Interviewer: The target is a ferritin/DPS domain-containing protein from Rhizobium: MAEDWRVFERLAQVFRKIAVSSDPIADGITTERFSRHLDRMENTMWSIEQATKMGYYYVTQPCEHPNDAGSRLVYEHGMEQLRYLRNFMEALAAQIEVLATYLTSPDARDEAKLVADELYGLIDRRHGRIYRVGQGFCSITAPDMERLKLEMVQNAGFEGNARKALSAVINKYNR

The starting design is an 81-residue minibinder: MIDFKEVFKSLRKKLKSAEDPEKAYEKLEKKYDDILEELEELMKDKSIKGKAKVEIRFFYSFIKLIKKLTKVIYEDVEEER

This is the structural model for those sequences.
Amino acid sequence: MAEDWRVFERLAQVFRKIAVSSDPIADGITTERFSRHLDRMENTMWSIEQATKMGYYYVTQPCEHPNDAGSRLVYEHGMEQLRYLRNFMEALAAQIEVLATYLTSPDARDEAKLVADELYGLIDRRHGRIYRVGQGFCSITAPDMERLKLEMVQNAGFEGNARKALSAVINKYNR
Amino acid sequence: MIDFKEVFKSLRKKLKSAEDPEKAYEKLEKKYDDILEELEELMKDKSIKGKAKVEIRFFYSFIKLIKKLTKVIYEDVEEER
């Protein structure tokens, strides 16, 4: 469901609050260390967005027939991208936990921790859609495929919005 | 957007119409390997960061897929001889 992926909208809110704060960084954390961590997070978020988009694209390519080796290779490549999506999301959750320790505001720390917990929860529930797509080579109906496409596009949108909010923070500290 | 059906058709036509399909395949493989080498060097470049670095990694993965597809198609063409 698109509601599960709204955790990225809450992550965007964390970044937006950092962006408008006049002094968000905790004592003992250099601007350089903070900025390097934000850069690592942005790289992870680009990987999440790309893995979501490319995985969906590859797994929804037309199936010539079940025994077509080329079609299966394309599908398996897409499934690989979706499995890496899990790894990237785990990395992001850990990076958000570290980010929370870099923030001076108790409210900002708590919000970041809650988002990390929600992201771990999302990973644990692992959308059944990914596993269903993996079992669906040459068997998914056109309506179900269209539904999956719309859901994946929407999820990439949530991911992209959060990444853009992070980019705004990064630009603030690249001066 | 890439149409893999058209990619399959184009690669098959190129290999079937070649005077020497094995030589044509070897030329494609060399081209893919040259691209992969260049991308590997870009992935080691510490000055490339962020979005560009991610795009290079995903493009590298794409070329590896195209290489695998080309091999499968070539094997089909050789089996039909």
């Amino acid at each position: 469901m698109a509601e599960d992926w709204r955790v990225f909208e809450r992550l965007a809110q964390v970044f937006r609050k950092i962006a408008v704060s006049s002094d968000p960084i905790a004592d003992g954390i250099t601007t350089e260390r903070f900025s390097r961590h934000l850069d690592r997070m942005e790289n992870t978020m680009w990987s999440i967005e790309q893995a979501t988009k490319m995985g969906y694209y590859y797994v929804t390519q037309p199936c010539e027939h079940p025994n077509d080796a080329g079609s299966r290779l394309v599908y398996e490549h897409g499934m690989e991208q979706l499995r890496y999506l899990r790894n990237f999301m785990e990395a992001l959750a850990a990076q958000i936990e570290v980010l929370a320790t870099y923030l001076t505001s108790p409210d900002a720390r708590d919000e970041a921790k809650l988002v990390a917990d929600e992201l771990y929860g999302l990973i644990d529930r692992r959308h059944g859609r990914i596993y269903r797509v993996g079992q669906g080579f040459c068997s998914i109906t056109a309506p179900d495929m269209e539904r999956l496409k719309l859901e994946m596009v929407q999820n990439a949108g949530f991911e992209g919005n959060a990444r853009k909010a992070l980019s705004a923070v990064i630009n603030k500290y690249n001066r | 957007m890439i149409d893999f059906k058209e990619v399959f058709k184009s690669l098959r036509k190129k290999l079937k119409s070649a005077e020497d399909p094995e030589k044509a395949y070897e030329k494609l493989e060399k081209k893919y390997d040259d691209i992969l080498e260049e991308l590997e060097e870009l992935m080691k470049d510490k000055s490339i960061k962020g979005k560009a670095k991610v795009e290079i990694r995903f493009f590298y993965s794409f070329i590896k897929l195209i290489k695998k597809l080309t091999k499968v198609i070539y094997e089909d063409v050789e089996e039909e001889r």

Where do they meet?

Designer: The binder's third helix lies along a helical target surface that includes Trp46, Tyr58 and Leu73, while its N-terminus rests by target Tyr57. Every structure and outcome here is computed, not measured.

Interviewer: The first variant puts isoleucine in place of binder Lys5, asparagine for Lys53 and lysine for Phe58. Only Phe58 has substantial contacts, with target Gln50, Ala51 and Gln81. Does binding rise, fall or hold?

Designer: It is predicted to fall sharply, and no reliable pose emerges. Replacing a packed ring with a charge is a plausible cause, though three mutations come together.

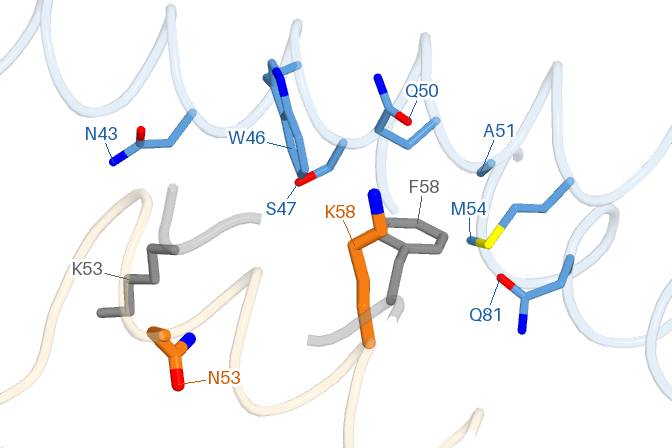
Lysine for Phe58 and asparagine for Lys53 near target Gln50, Ala51 and Gln81, with old side chains gray, new ones orange and target residues blue. These views use one predicted model apiece and draw its polar contacts as dashes; the text goes by what most predictions agree on, which may be fewer bonds.

Interviewer: Binder Phe8 touches target Gly70, and Val54 meets target Asn43 and Trp46. Do tyrosine at 8 and lysine at 54 make the starting design stickier?

Designer: No, far less sticky in the prediction, with no settled placement. Both add polarity at packing sites, and either could be responsible.

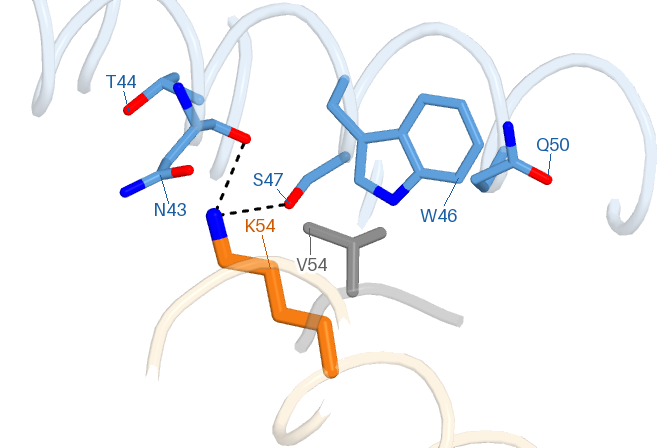
Lysine in place of Val54, near target Asn43, Trp46 and Ser47.

Interviewer: Take phenylalanine for Leu39, glutamine for Glu55 and aspartate for Phe62. Only Phe62 even grazes the target, at Tyr58. Should I expect binding to change?

Designer: Yes, for the better, making this the current lead. Asp62 hydrogen-bonds to target Tyr58 and His77, Gln55 rests on target Trp46, and Phe39 stays off the interface. A carboxylate probably suits those polar ring groups, although its contribution isn't isolated.

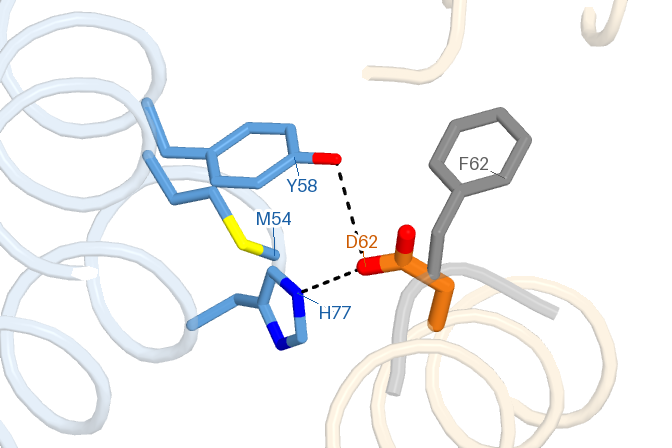
Aspartate in place of Phe62, near target Tyr58 and His77.

Interviewer: On that lead, what do phenylalanine for Arg57 and arginine for Lys64 do to binding? Neither old residue, both in helix 3, has a steady contact.

Designer: They raise predicted binding, and both carry forward. Phe57 lies against target Tyr84, and Arg64 forms a salt bridge with target Glu80. Ring packing and charge pairing may both help.

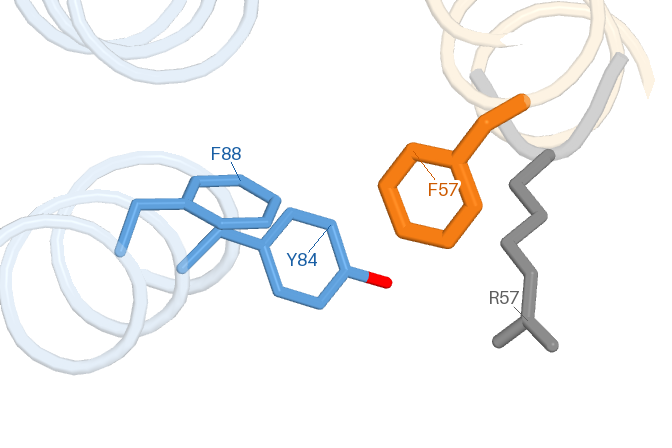
Phenylalanine in place of Arg57, near target Tyr84 and Phe88.

Interviewer: Is it stickier with serine for that bridging Arg64 and isoleucine for Gly50, which brushes target Asn43?

Designer: No, it is modelled as much less sticky. Ile50 gains packing against target Asn43, but Ser64 contacts nothing steadily. The lost salt bridge is the likelier cost.

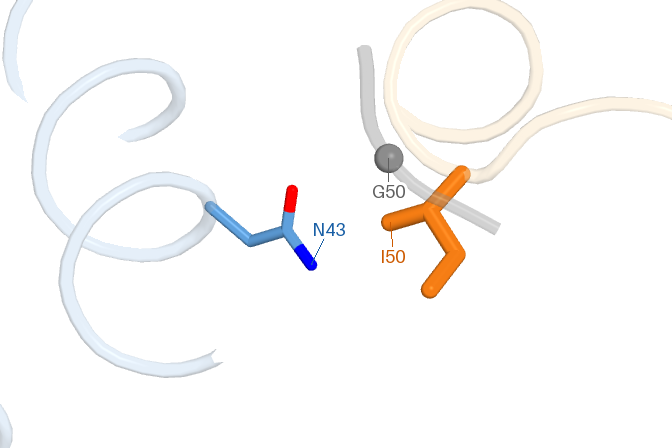
Isoleucine in place of Gly50, near target Asn43.

Interviewer: Next come methionines for Phe8 and Leu36, neither now in steady contact, and arginines for Lys51 and Val54. Those two touch target Trp46, with Val54 also on target Ser47. Is binding left intact?

Designer: It is predicted to improve, and this becomes the current lead. Arg51 pairs with target Glu42 and hydrogen-bonds to target Asn43, despite nearing the target's like-charged Arg163. Arg54 hydrogen-bonds to target Ser47 and reaches target Phe88. Both still touch target Trp46, suggesting that arginine adds polar bonds without sacrificing packing. Met8 meets target Gly70 and may contribute, while Met36 has no partner.

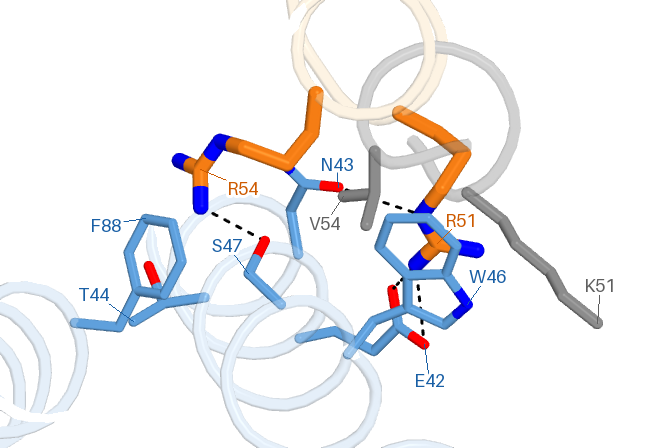
Arginines in place of Lys51 and Val54, near target Glu42, Asn43, Trp46 and Ser47.

Interviewer: Does binding rise, fall or hold with aspartate for that Arg51 and tryptophan for Phe57, the partner of target Tyr84?

Designer: Computed binding falls steeply, and the binder shifts. Asp51 keeps none of arginine's contacts, while Trp57 lands on target Trp46. Repulsion from target Glu42 or the larger ring could explain it.

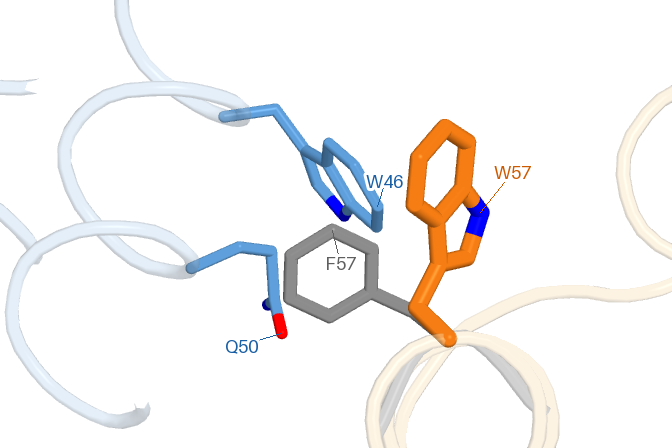
Tryptophan in place of Phe57, near target Trp46 and Gln50, with the old binder overlaid on the new pose.

Interviewer: Consider asparagine for Arg54, glutamine for Ser61, histidine for Arg64 and isoleucine for Leu69. Their target partners include Phe88, Gln81, Glu80 and Gly70, respectively. Any stickier?

Designer: No, far less so by prediction. Asn54 still bonds to target Ser47 but loses target Phe88. The hydrogen bond at 61 and salt bridge at 64 vanish, and Ile69 retains only target Leu73. The losses probably add up.

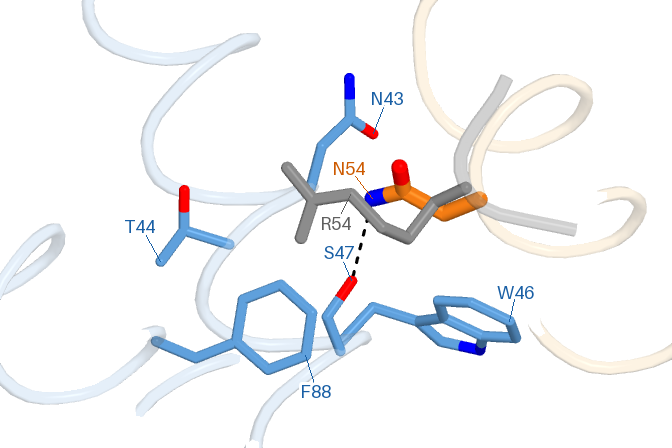
Asparagine in place of Arg54, near target Trp46, Ser47 and Phe88.

Interviewer: Should I expect a change from lysine for Arg51, which bridges to target Glu42, and tyrosine for Phe58, nestled among target Trp46, Ser47, Gln50, Met54 and Phe88?

Designer: Expect one much for the worse. The pose moves, Lys51 disengages, and the tyrosine keeps only target Gln50 and Met54. Earlier leads tolerate Lys51, so the added hydroxyl may fit poorly, but losing arginine's bonds could matter too.

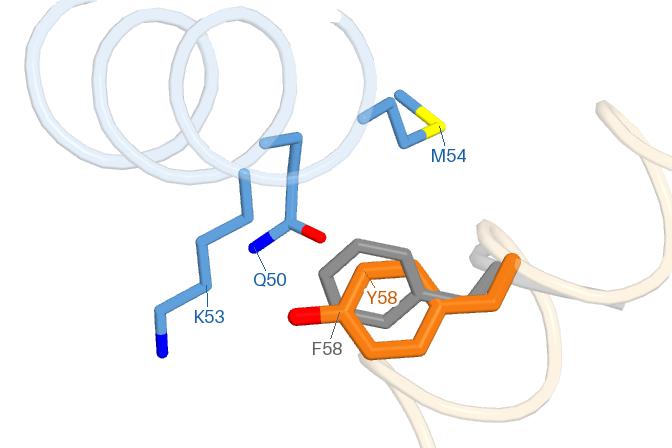
Tyrosine in place of Phe58, near target Gln50 and Met54, with the old binder overlaid on the new pose.

Interviewer: Binder Met1 lies across target Lys53, Met54, Tyr57 and Tyr58. Does isoleucine there raise, lower or preserve binding?

Designer: It lowers predicted binding. Ile1 loses target Met54 and Tyr58. This mutation comes alone, so methionine's longer, flexible reach seems useful.

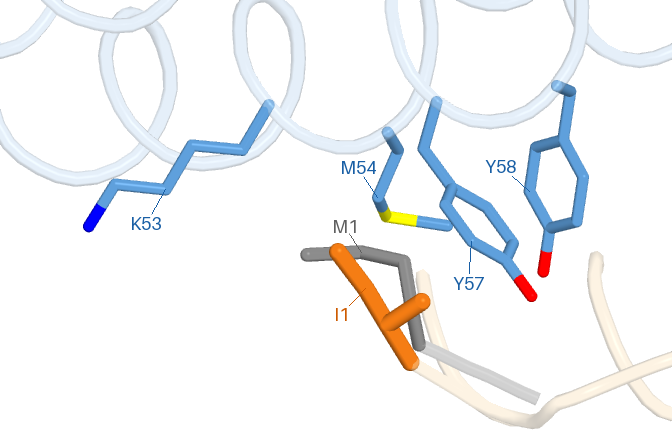
Isoleucine in place of Met1, near target Lys53, Met54, Tyr57 and Tyr58.

Interviewer: Binder Ile2 bonds through its backbone to target Tyr58, and Leu65 touches target Leu73 and His77. Do alanine at 2 and valine at 65 make it stickier?

Designer: No, the prediction is far less sticky, without a dependable pose. Both side chains shrink, and valine may fall short of leucine's partners.

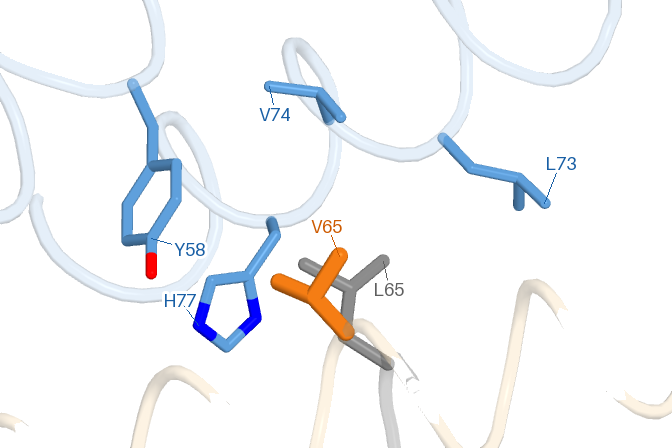
Valine in place of Leu65, near target Leu73 and His77.

Interviewer: Binder Tyr25, in helix 2, has no steady target contact. Does lysine in its place leave binding intact?

Designer: It changes predicted binding for the better and joins the current lead. Lys25 also stays off the target. Binder Val72 picks up target Leu73, but the contacts don't really explain the gain.

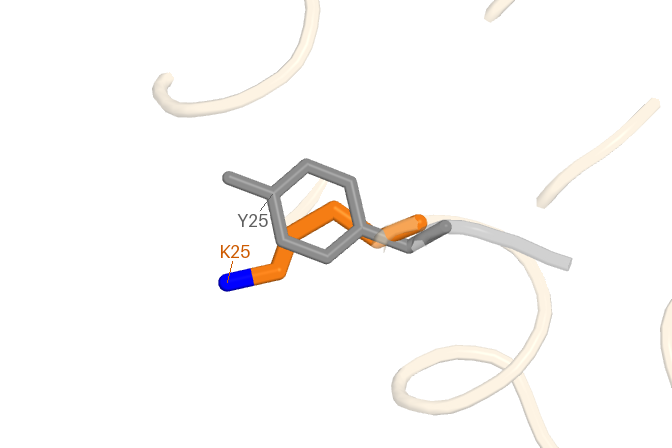
Lysine in place of Tyr25, with no target residue close enough to draw.

Interviewer: What happens to binding with glutamine for Phe4, which touches target Tyr58 and Val74, and serine for Leu69, which covers target Gly70 and Leu73?

Designer: It drops greatly in the prediction, leaving no trustworthy pose. Turning two hydrophobic contacts polar probably undermines this patch, though their effects can't be separated.

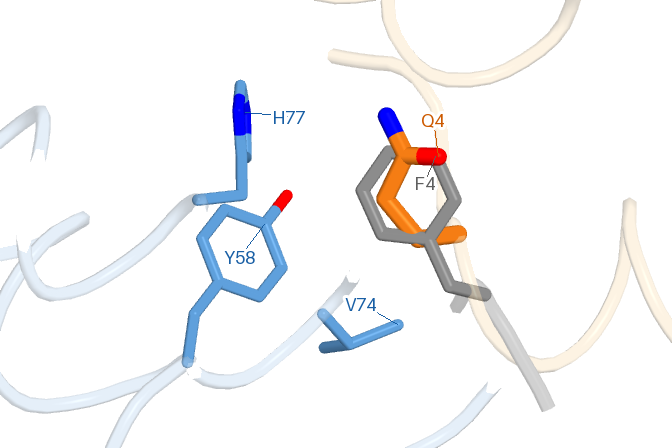
Glutamine in place of Phe4, overlaid on the earlier pose near target Tyr58, Val74 and His77.

Interviewer: Is it stickier with leucine for Asp62 and alanine for Arg64, now bonded to target His77 and Glu80, respectively?

Designer: No, it is computed to be much less sticky. Leu62 only skims target Tyr58 and His77, Ala64 has no partner, and binder Ser61 loses target Gln81. Nonpolar side chains apparently can't replace these polar links.

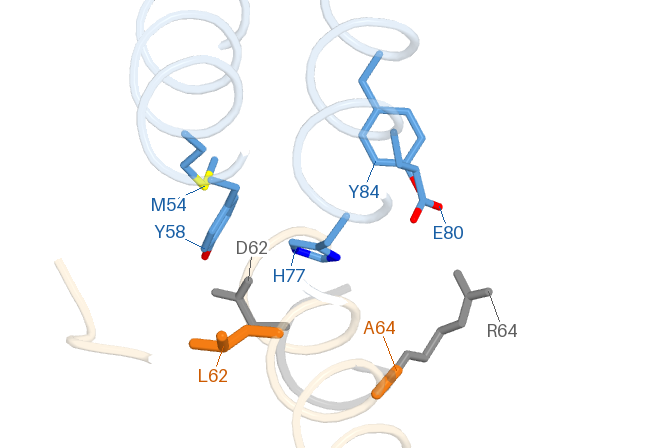
Leucine for Asp62 and alanine for Arg64, near target Tyr58, His77 and Glu80.

Interviewer: Should I expect a change from proline for Phe4, against target Tyr58 and Val74, and glutamate for Gly50, scarcely touching target Asn43?

Designer: Yes, a predicted improvement, and both are kept. Pro4 retains those partners and adds target Gln61, while Glu50 settles against target Asn43. Binder Ile2 gains a backbone bond to target Tyr57, though Arg54 loses target Phe88. Proline may steady the start of helix 1, but either mutation could be helping.

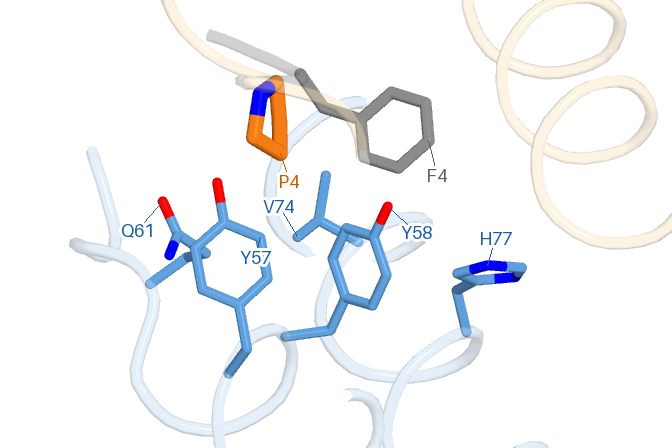
Proline in place of Phe4, near target Tyr58, Gln61 and Val74.

Interviewer: Which design is best overall?

Designer: That one, with a confidently modelled interface and far better predicted binding than the start: MIDPKEVMKSLRKKLKSAEDPEKAKEKLEKKYDDIMEEFEELMKDKSIKERAKRQIFFFYSDIRLIKKLTKVIYEDVEEER

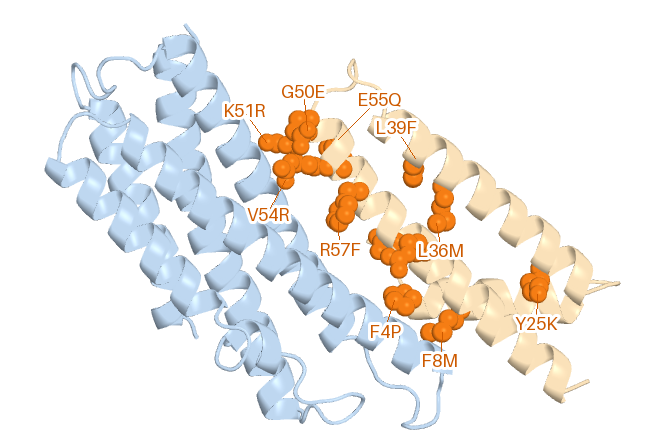
The final complex, with the target pale blue, the binder pale orange and side chains that differ from the start as orange spheres.

Interviewer: So what does this target want from a binder?

Designer: The predictions favor a third helix that mixes packing with polar bonds, though most evidence comes from combined mutations. Arginines at 51 and 54 engage the target around Glu42, Trp46 and Ser47. Phenylalanines at 57 and 58 cover target Tyr84, Phe88 and Met54. Ser61, Asp62 and Arg64 pair with target Gln81, His77 and Glu80, respectively, and leucines at 65 and 69 cover target Leu73. At the N-terminus, a long Met1, the Ile2 backbone and a nonpolar Pro4 gather around target Tyr58.

The predictions disfavor variants that put an acid at 51, replace Phe58, break the salt bridge at 64, shorten Met1 or Leu65, or turn positions 4 and 69 polar.